User: The target is Immunity protein 8 from Gammaproteobacteria: MNIELLGISSDQLEPSDSGYPEDFENFDVLIELDLCFENHQADSVFFEFYVASPNAVSCRPINCFSPPTLVIEEFDWNVIKNRVAKLLVHANGSNSWTDVATKLSGQIRPVNLSCFPW

The starting binder is a nanobody: EVQLLESGGGEVQPGGSLRLSCAASGFFVDFSAMSWYRQAPGKQREWVSTITADGGAKYAESVKGRFTISRDNAKNTLYLQMSSLRAEDTAVYYCAKYSFSSRGPPSYRQRYWGQGTLVTVKP

In silico complex, binder last:
């Protein structure tokens, strides 16, 4: 099944689905995705990744695992959306969200909203 | 603030054509799924068509091949081109914007609605 993008936004921007950081050349912002399988819009899953400038990445804490990050010199929504579109093509033909998350590992990740004991 | 302003409704003969417009403000039309719904008198609102943020178009079976959803990102406007109109297409047509947040307490998925535009296909 093909992956479709229901929405892309960042709660760190104002407005979240059209805004830009104050400094286009110095930023580190969390991007939220809502993804669905083709024709399964009611069963969508949230994914996330960071978009950061090179200098913002170099200022991140050391001795920490790095989250999935797209590094670009200048914040540009068209660049971000085009890279997401190319990435999602790589997950086409998946039949489960586990398969999607595995194929896209290291580039975007599922959002975990709560901890349940298993 | 999210605003959706539909226009382009009117009266048309069977077999005729109309183009509906939905002018959006407060967001970019290609950042989320955008949809058309319709509601005939005395009936529930029914889904007509959706365009996803990445541009995939979907249609209800009853309109497939007759209606085309599209958008103009420069004008921030969603369209529904309707052709081969039939009496059963008579309804108020609504533009809808998908919205979500994965990080709010709680996370959410919802729709914003326009006020609607009336399409009447004469018998």
């Amino acid at each position: 099944m093909n992956i479709e993008l229901l929405g892309i936004s960042s709660d760190q921007l104002e407005p979240s689905d059209s805004g830009y950081p104050e400094d286009f050349e110095n930023f580190d912002v969390l991007i939220e995705l809502d993804l669905c399988f083709e024709n399964h819009q009611a069963d969508s899953v949230f994914f996330e990744f960071y978009v950061a400038s090179p200098n913002a990445v170099s200022c991140r804490p050391i001795n920490c695992f790095s989250p999935p990050t797209l590094v670009i010199e200048e914040f540009d929504w068209n660049v971000i959306k085009n890279r997401v579109a190319k990435l999602l093509v790589h997950a086409n033909g998946s039949n489960s969200w586990t398969d999607v998350a595995t194929k896209l590992s290291g580039q975007i990740r599922p959002v975990n909203l709560s901890c349940f004991p298993w | 603030e999210v605003q959706l302003l539909e226009s382009g409704g009117g009266e048309v003969q069977p077999g005729g054509s109309l183009r509906l417009s939905c002018a959006a403000s407060g967001f970019f039309v290609d950042f989320s799924a955008m949809s058309w719904y319709r509601q005939a008198p005395g009936k529930q609102r029914e889904w007509v068509s959706t365009i996803t943020a990445d541009g995939g178009a979907k249609y209800a079976e009853s309109v497939k091949g007759r209606f085309t959803i599209s958008r103009d990102n420069a004008k921030n406007t969603l369209y529904l081109q309707m052709s081969s109109l039939r009496a059963e297409d008579t309804a108020v047509y609504y533009c809808a914007k998908y919205s979500f947040s994965s990080r709010g307490p709680p996370s959410y998925r919802q729709r914003y609605w326009g006020q609607g535009t009336l399409v009447t296909v004469k018998p």

Where do they meet?

Model: Mainly along the target's strands. Nanobody loops CDR1 and CDR2 form backbone hydrogen bonds with target Leu5, Leu6 and Ile8, while CDR3 covers target Phe46 and the acidic Glu32, Asp34 and Glu48. Numbering is sequential along each chain, not by an antibody scheme. None of these binders has been made or assayed; all structures and outcomes are predictions.

User: What do Ser101→Asn and Arg109→His do to the binder?

Model: Ser101 hydrogen-bonds to target Asp11, while Arg109 forms a salt bridge with target Asp34, bonds to Ser44 and lies against Phe46. The variant is far less likely to bind, by the model, and has no reliable pose. Shorter, mostly neutral histidine probably cannot replace arginine's network, though either replacement could be responsible.

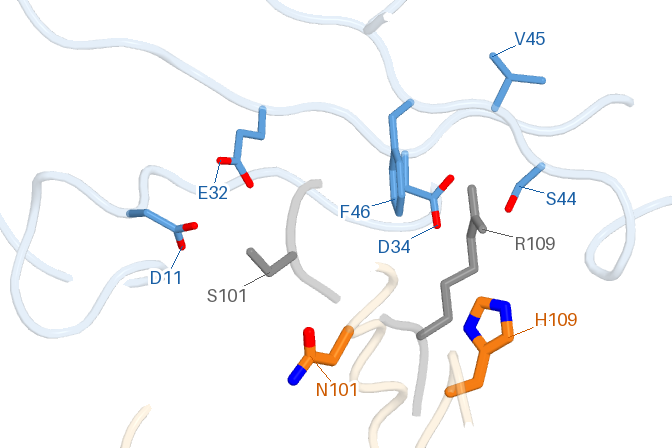
Arg109→His and Ser101→Asn laid onto the starting pose near target Asp11, Asp34 and Ser44, with old side chains gray, new ones orange and target residues blue. Throughout, dashed lines are the polar contacts of just the one model drawn; the text counts only contacts that most of the models share.

User: What about Lys58→Arg with Tyr98→Ser?

Model: Lys58 pairs with target Glu4 and Glu38; Tyr98 rests on target Leu6 and hydrogen-bonds to Asp34. Predicted affinity is far lower, and the new contacts are uncertain. Arginine keeps the charge, so losing the tyrosine ring is the likelier cause.

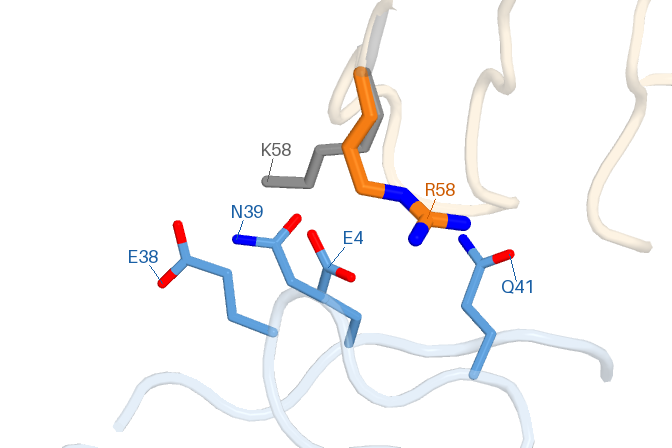
Lys58→Arg laid onto the starting pose near target Glu4, Glu38 and Asn39.

User: And Lys58→Val with Tyr98→Leu?

Model: The same lysine salt bridges and tyrosine contacts are at stake. This variant is far inferior by the score and cannot be placed with confidence. Leucine may be a poor substitute for a ring that both packs and hydrogen-bonds, but the lost charge at 58 could also matter.

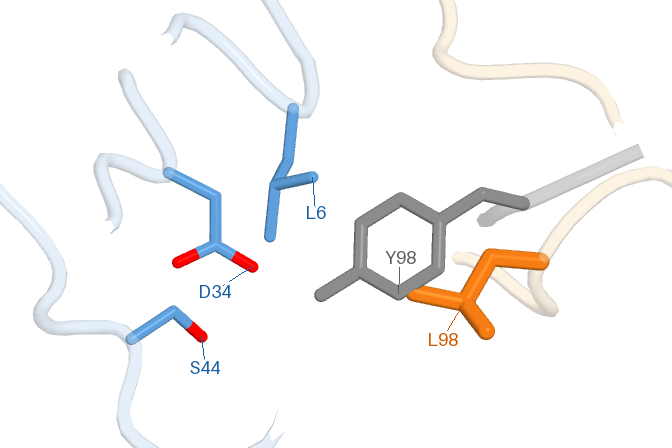
Tyr98→Leu laid onto the starting pose near target Leu6, Asp34 and Ser44.

User: How does Asp54→Leu with Lys58→Arg fare?

Model: Asp54 touches target Leu5 and bonds to its backbone, and Lys58 has its two glutamate partners. The predicted effect is positive, and this becomes the working design. Leu54 sits against target Leu5 and Ala85, Arg58 trades the salt bridges for a hydrogen bond to target Asn39, and binder Asp30 gains a backbone bond to target Lys81. Leucine plausibly suits that nonpolar patch better than a carboxylate, although neither replacement is isolated.

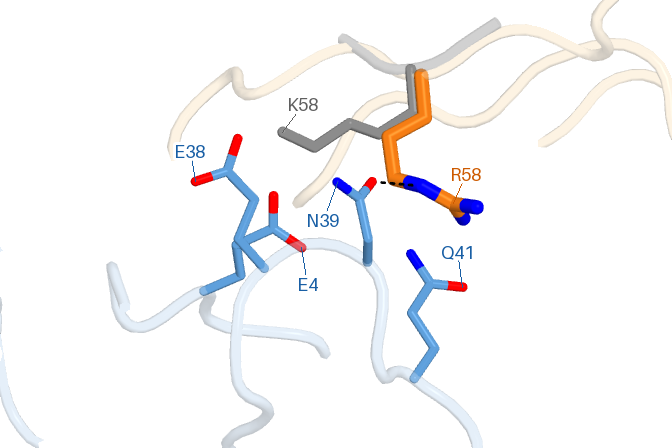
Lys58→Arg beside target Glu4, Glu38, Asn39 and Gln41.

User: What happens with Phe100→Lys and Ser102→Arg?

Model: Phe100 lies across target Gly7 to Ser9, Glu32 to Asp34, and Phe46. Ser102 hydrogen-bonds to target Glu32. Predicted affinity is much lower, with no dependable pose. Even near acidic residues, burying a charge in place of the ring is probably costly, and arginine may crowd the serine's space.

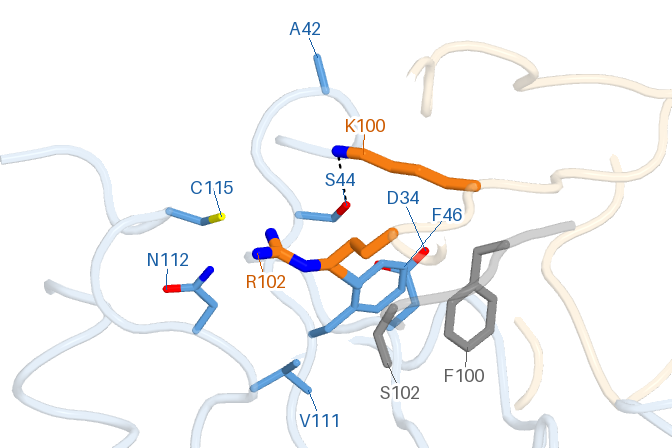
Phe100→Lys and Ser102→Arg with target Asp34, Phe46 and Val111.

User: And Leu54→Tyr alone?

Model: Leu54 touches target Leu5 and Ala85. The predicted effect is strongly negative, and the binding geometry is unresolved. The ring may be too large for this spot between strand and helix.

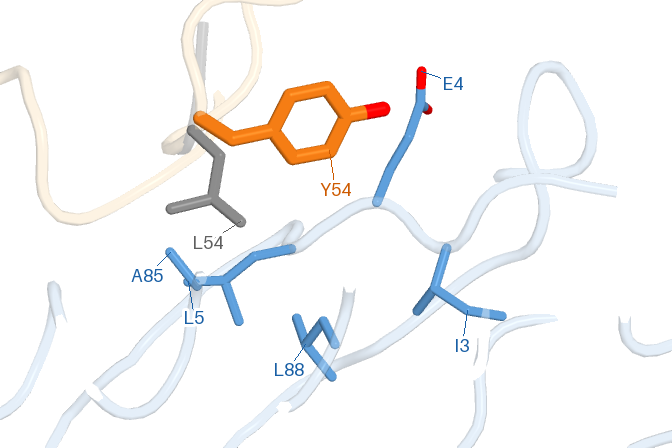
Leu54→Tyr laid onto the earlier pose near target Leu5, Ala85 and Leu88.

User: What does Lys97→Thr do?

Model: Lys97 forms a salt bridge with target Asp17. By the model, the variant is much less likely to bind, and no convincing pose emerges. Threonine has neither the charge nor the reach, which suggests this ion pair matters.

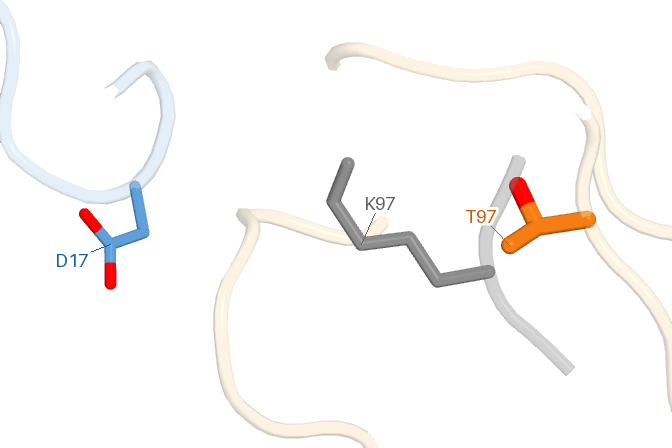
Lys97→Thr with target Asp17.

User: How about Phe100→Ile with Arg103→Phe?

Model: Phe100 spans the target's strands, while Arg103 touches target Leu30 and pairs with Glu48. The result is far inferior by the score, without trustworthy contacts. Isoleucine probably covers less than the flat ring, and phenylalanine cannot form the salt bridge; their shares of the loss are unknown.

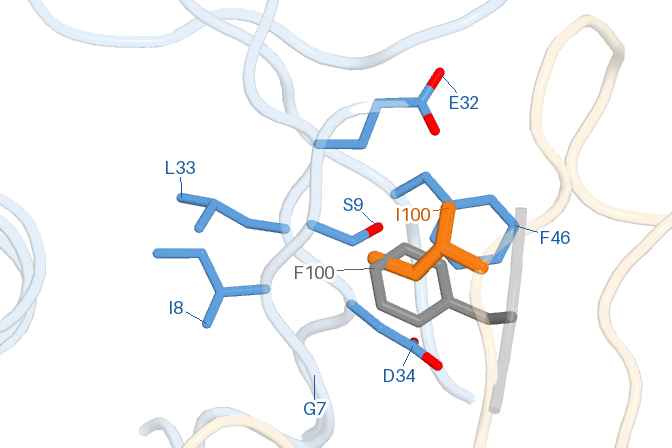
Phe100→Ile with target Gly7, Ile8, Glu32 and Phe46.

User: What about Phe31→Glu?

Model: Phe31 contacts target Ile8, Asp17, Trp77 and Lys81, and shares a backbone bond with Ile8. Predicted affinity is far lower, and the binder's placement is uncertain. Glutamate likely sacrifices aromatic packing while bringing a like charge near target Asp17.

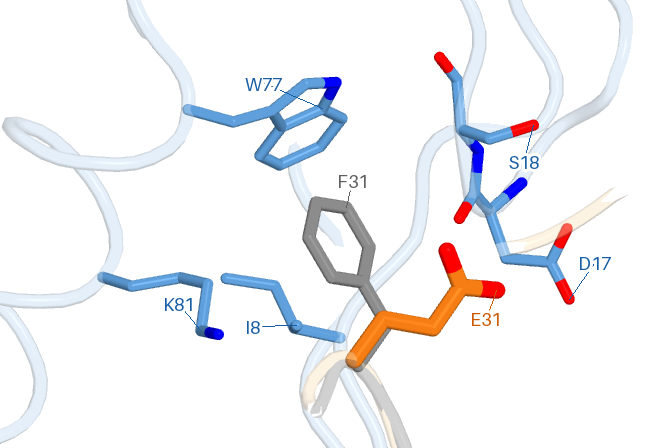
Phe31→Glu laid onto the earlier pose near target Ile8, Asp17, Trp77 and Lys81.

User: And Phe31→Trp?

Model: Phe31 starts from those same contacts. The variant is inferior by the score, though less severely than with glutamate. Trp31 touches target Asp17, Ser18 and Trp77 but loses Ile8 and Lys81, and binder Ser102 stops packing against target Glu32. The larger ring seems to fit only by shifting, so phenylalanine stays.

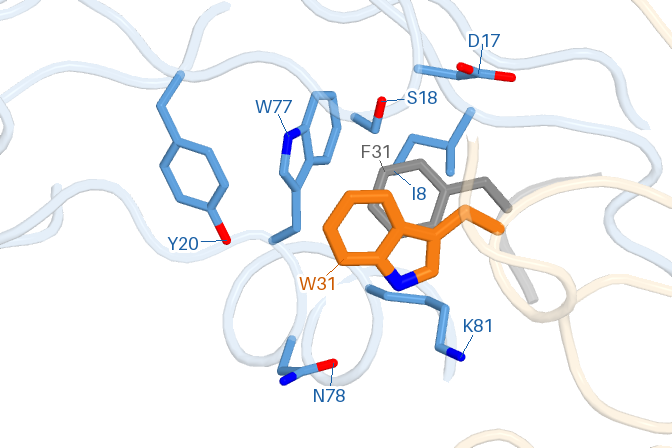
Phe31→Trp with target Ile8, Asp17, Ser18 and Trp77.

User: What comes of Arg58→Asn?

Model: Arg58 touches and hydrogen-bonds to target Asn39. The variant is more likely to bind, by the model, and becomes the working design. Asn58 still touches Asn39, while binder Thr50 and Thr52 gain hydrogen bonds to target Gln41 and Glu4, respectively. Binder Phe31 loses contact with target Asp17. A smaller side chain may let its CDR2 neighbours settle closer.

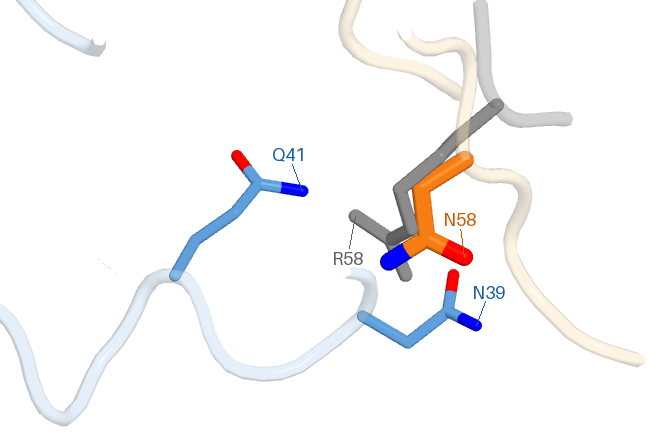
Arg58→Asn beside target Asn39 and Gln41.

User: What about Thr52→Tyr with Ala53→Met?

Model: Thr52 bonds to target Glu4, and the Ala53 backbone bonds to target Leu5 and Lys81. Predicted affinity is higher, so both replacements join the working design. Tyr52 lies against target Glu4, Leu6 and Cys36 and hydrogen-bonds to Gln41. Met53 keeps the Leu5 backbone bond and contacts target Leu5 through Ile8, plus Lys81. Binder Trp47 also meets target Gln41, while binder Phe28 and Phe31 lose packing with target Ser18 and Ile8, respectively. Together, the larger side chains probably fill unused space along the strand.

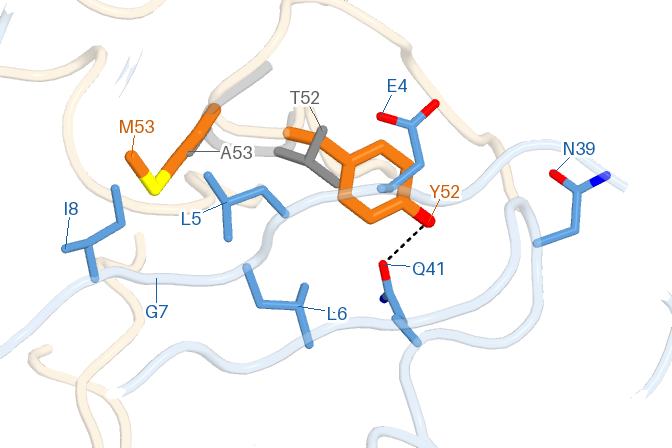
Ala53→Met and Thr52→Tyr with target Glu4 through Ile8 and Gln41.

User: And Ser32→Leu with Asn58→His?

Model: Ser32 only grazes target Leu6, and Asn58 now hydrogen-bonds to target Asn39. The predicted effect is strongly negative. Leu32 reaches target Gly7 and Asp17, but His58 touches Asn39 without that bond. Binder Tyr52 loses its bond to target Gln41, and binder Leu54 and Arg103 lose some packing. Added bulk at either position may displace neighbouring contacts.

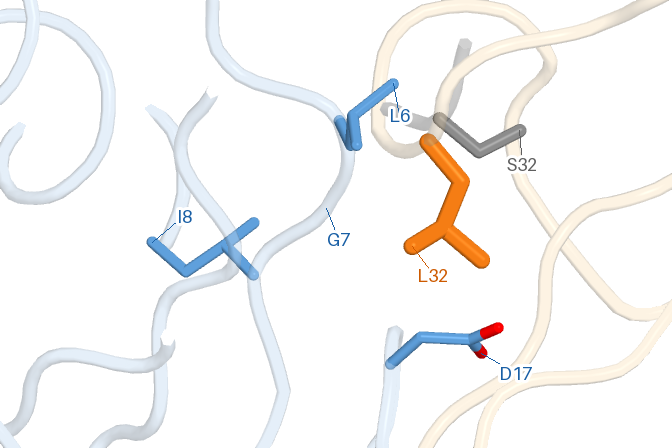
Ser32→Leu with target Leu6, Gly7, Ile8 and Asp17.

User: How do Phe31→Arg and Ser101→Asp fare?

Model: Phe31 now rests on target Trp77, Asn78 and Lys81, while Ser101 just brushes target Glu32 and Phe46. The variant is far less likely to bind, by the model, and lacks a credible pose. Besides the lost ring, repulsion may contribute: arginine near target Lys81, aspartate near target Glu32.

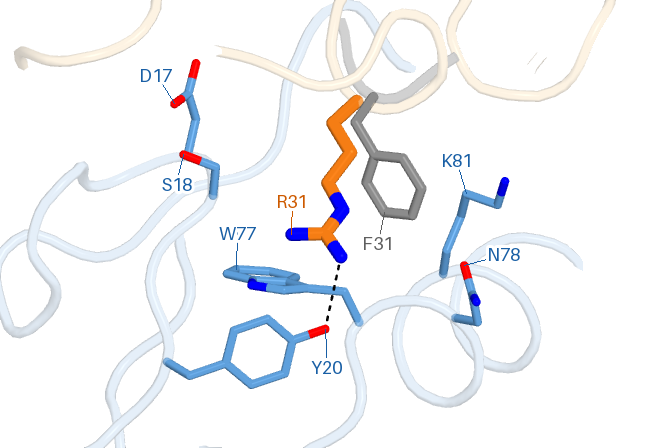
Phe31→Arg with target Asp17, Trp77, Asn78 and Lys81.

User: What about Leu54→Thr with Arg109→Gly?

Model: Leu54 contacts target Leu5, Lys81 and Ala85; Arg109 engages target Asp34, Ser44 and Phe46. By the score this is far inferior, and its contacts cannot be read reliably. Glycine removes the arginine side chain entirely and threonine offers less nonpolar surface, so both could contribute.

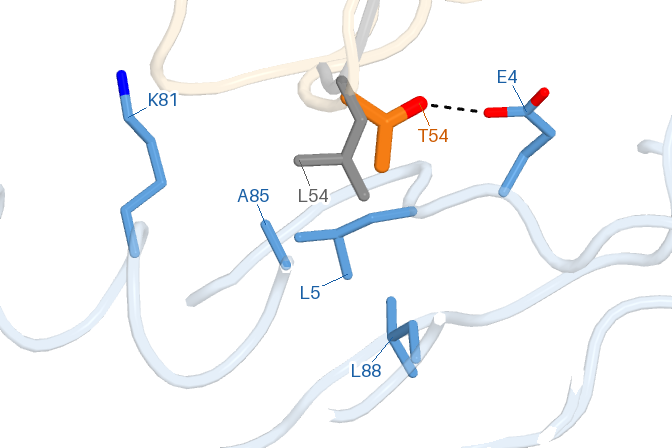
Leu54→Thr with target Leu5, Lys81 and Ala85.

User: And Asp30→Gly with Tyr52→Arg?

Model: Asp30 forms a salt bridge with target Lys81, and Tyr52 contacts target Glu4, Leu6, Cys36 and Gln41. Predicted affinity is much lower. Gly30 keeps only a backbone bond to Lys81, and Arg52 hardly reaches Glu4. Binder Ala33 loses its backbone bond to target Leu6. A few new contacts, including binder Ser32 bonding to target Asp17, apparently cannot offset the lost packing and pairing.

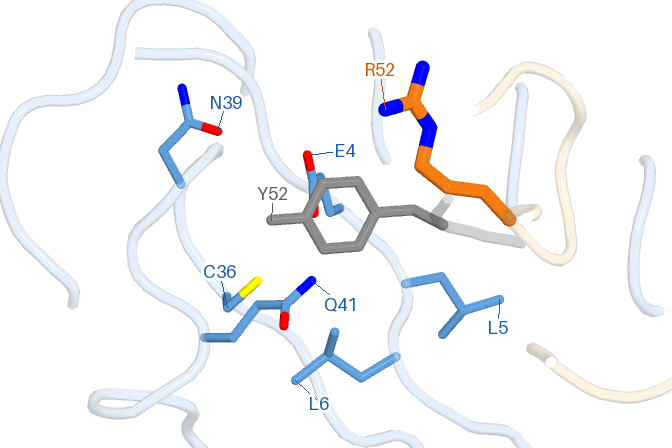
Tyr52→Arg with target Glu4, Leu6, Cys36 and Gln41.

User: Which design ranks highest overall?

Model: The one carrying Thr52→Tyr, Ala53→Met, Asp54→Leu and Lys58→Asn. It is far superior to the start by the score, and its interface is predicted with confidence.

Its sequence is: EVQLLESGGGEVQPGGSLRLSCAASGFFVDFSAMSWYRQAPGKQREWVSTIYMLGGANYAESVKGRFTISRDNAKNTLYLQMSSLRAEDTAVYYCAKYSFSSRGPPSYRQRYWGQGTLVTVKP

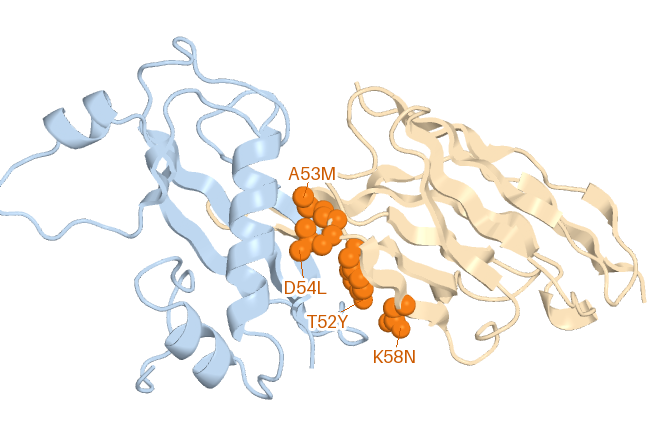
The whole final complex, with the target pale blue, the binder pale orange and side chains that differ from the start as orange spheres.

User: What does this target want from a binder?

Model: The predictions favor backbone pairing with target Leu5 and Leu6, through binder positions 53 and 33, surrounded by well-fitted packing. In CDR2 that means Tyr52 and Met53 together, a medium-sized nonpolar residue such as leucine at 54, and asparagine rather than arginine at 58. In CDR1 they favor phenylalanine at 31 against the target helix, with Asp30 beside target Lys81.

In CDR3, the favored design keeps aromatic Tyr98 and Phe100 over the strands and small, polar Ser102 at target Glu32. Its Lys97, Arg103 and Arg109 pair with target Asp17, Glu48 and Asp34, respectively. Of these CDR3 positions, only 97 is varied alone, so support for the others is less direct.

The predictions argue against larger rings at 31 and 54, charges in place of the interface aromatics, and removing the CDR3 salt bridges. Although much of the site is acidic, positive charge appears useful where it reaches a specific partner without displacing good packing.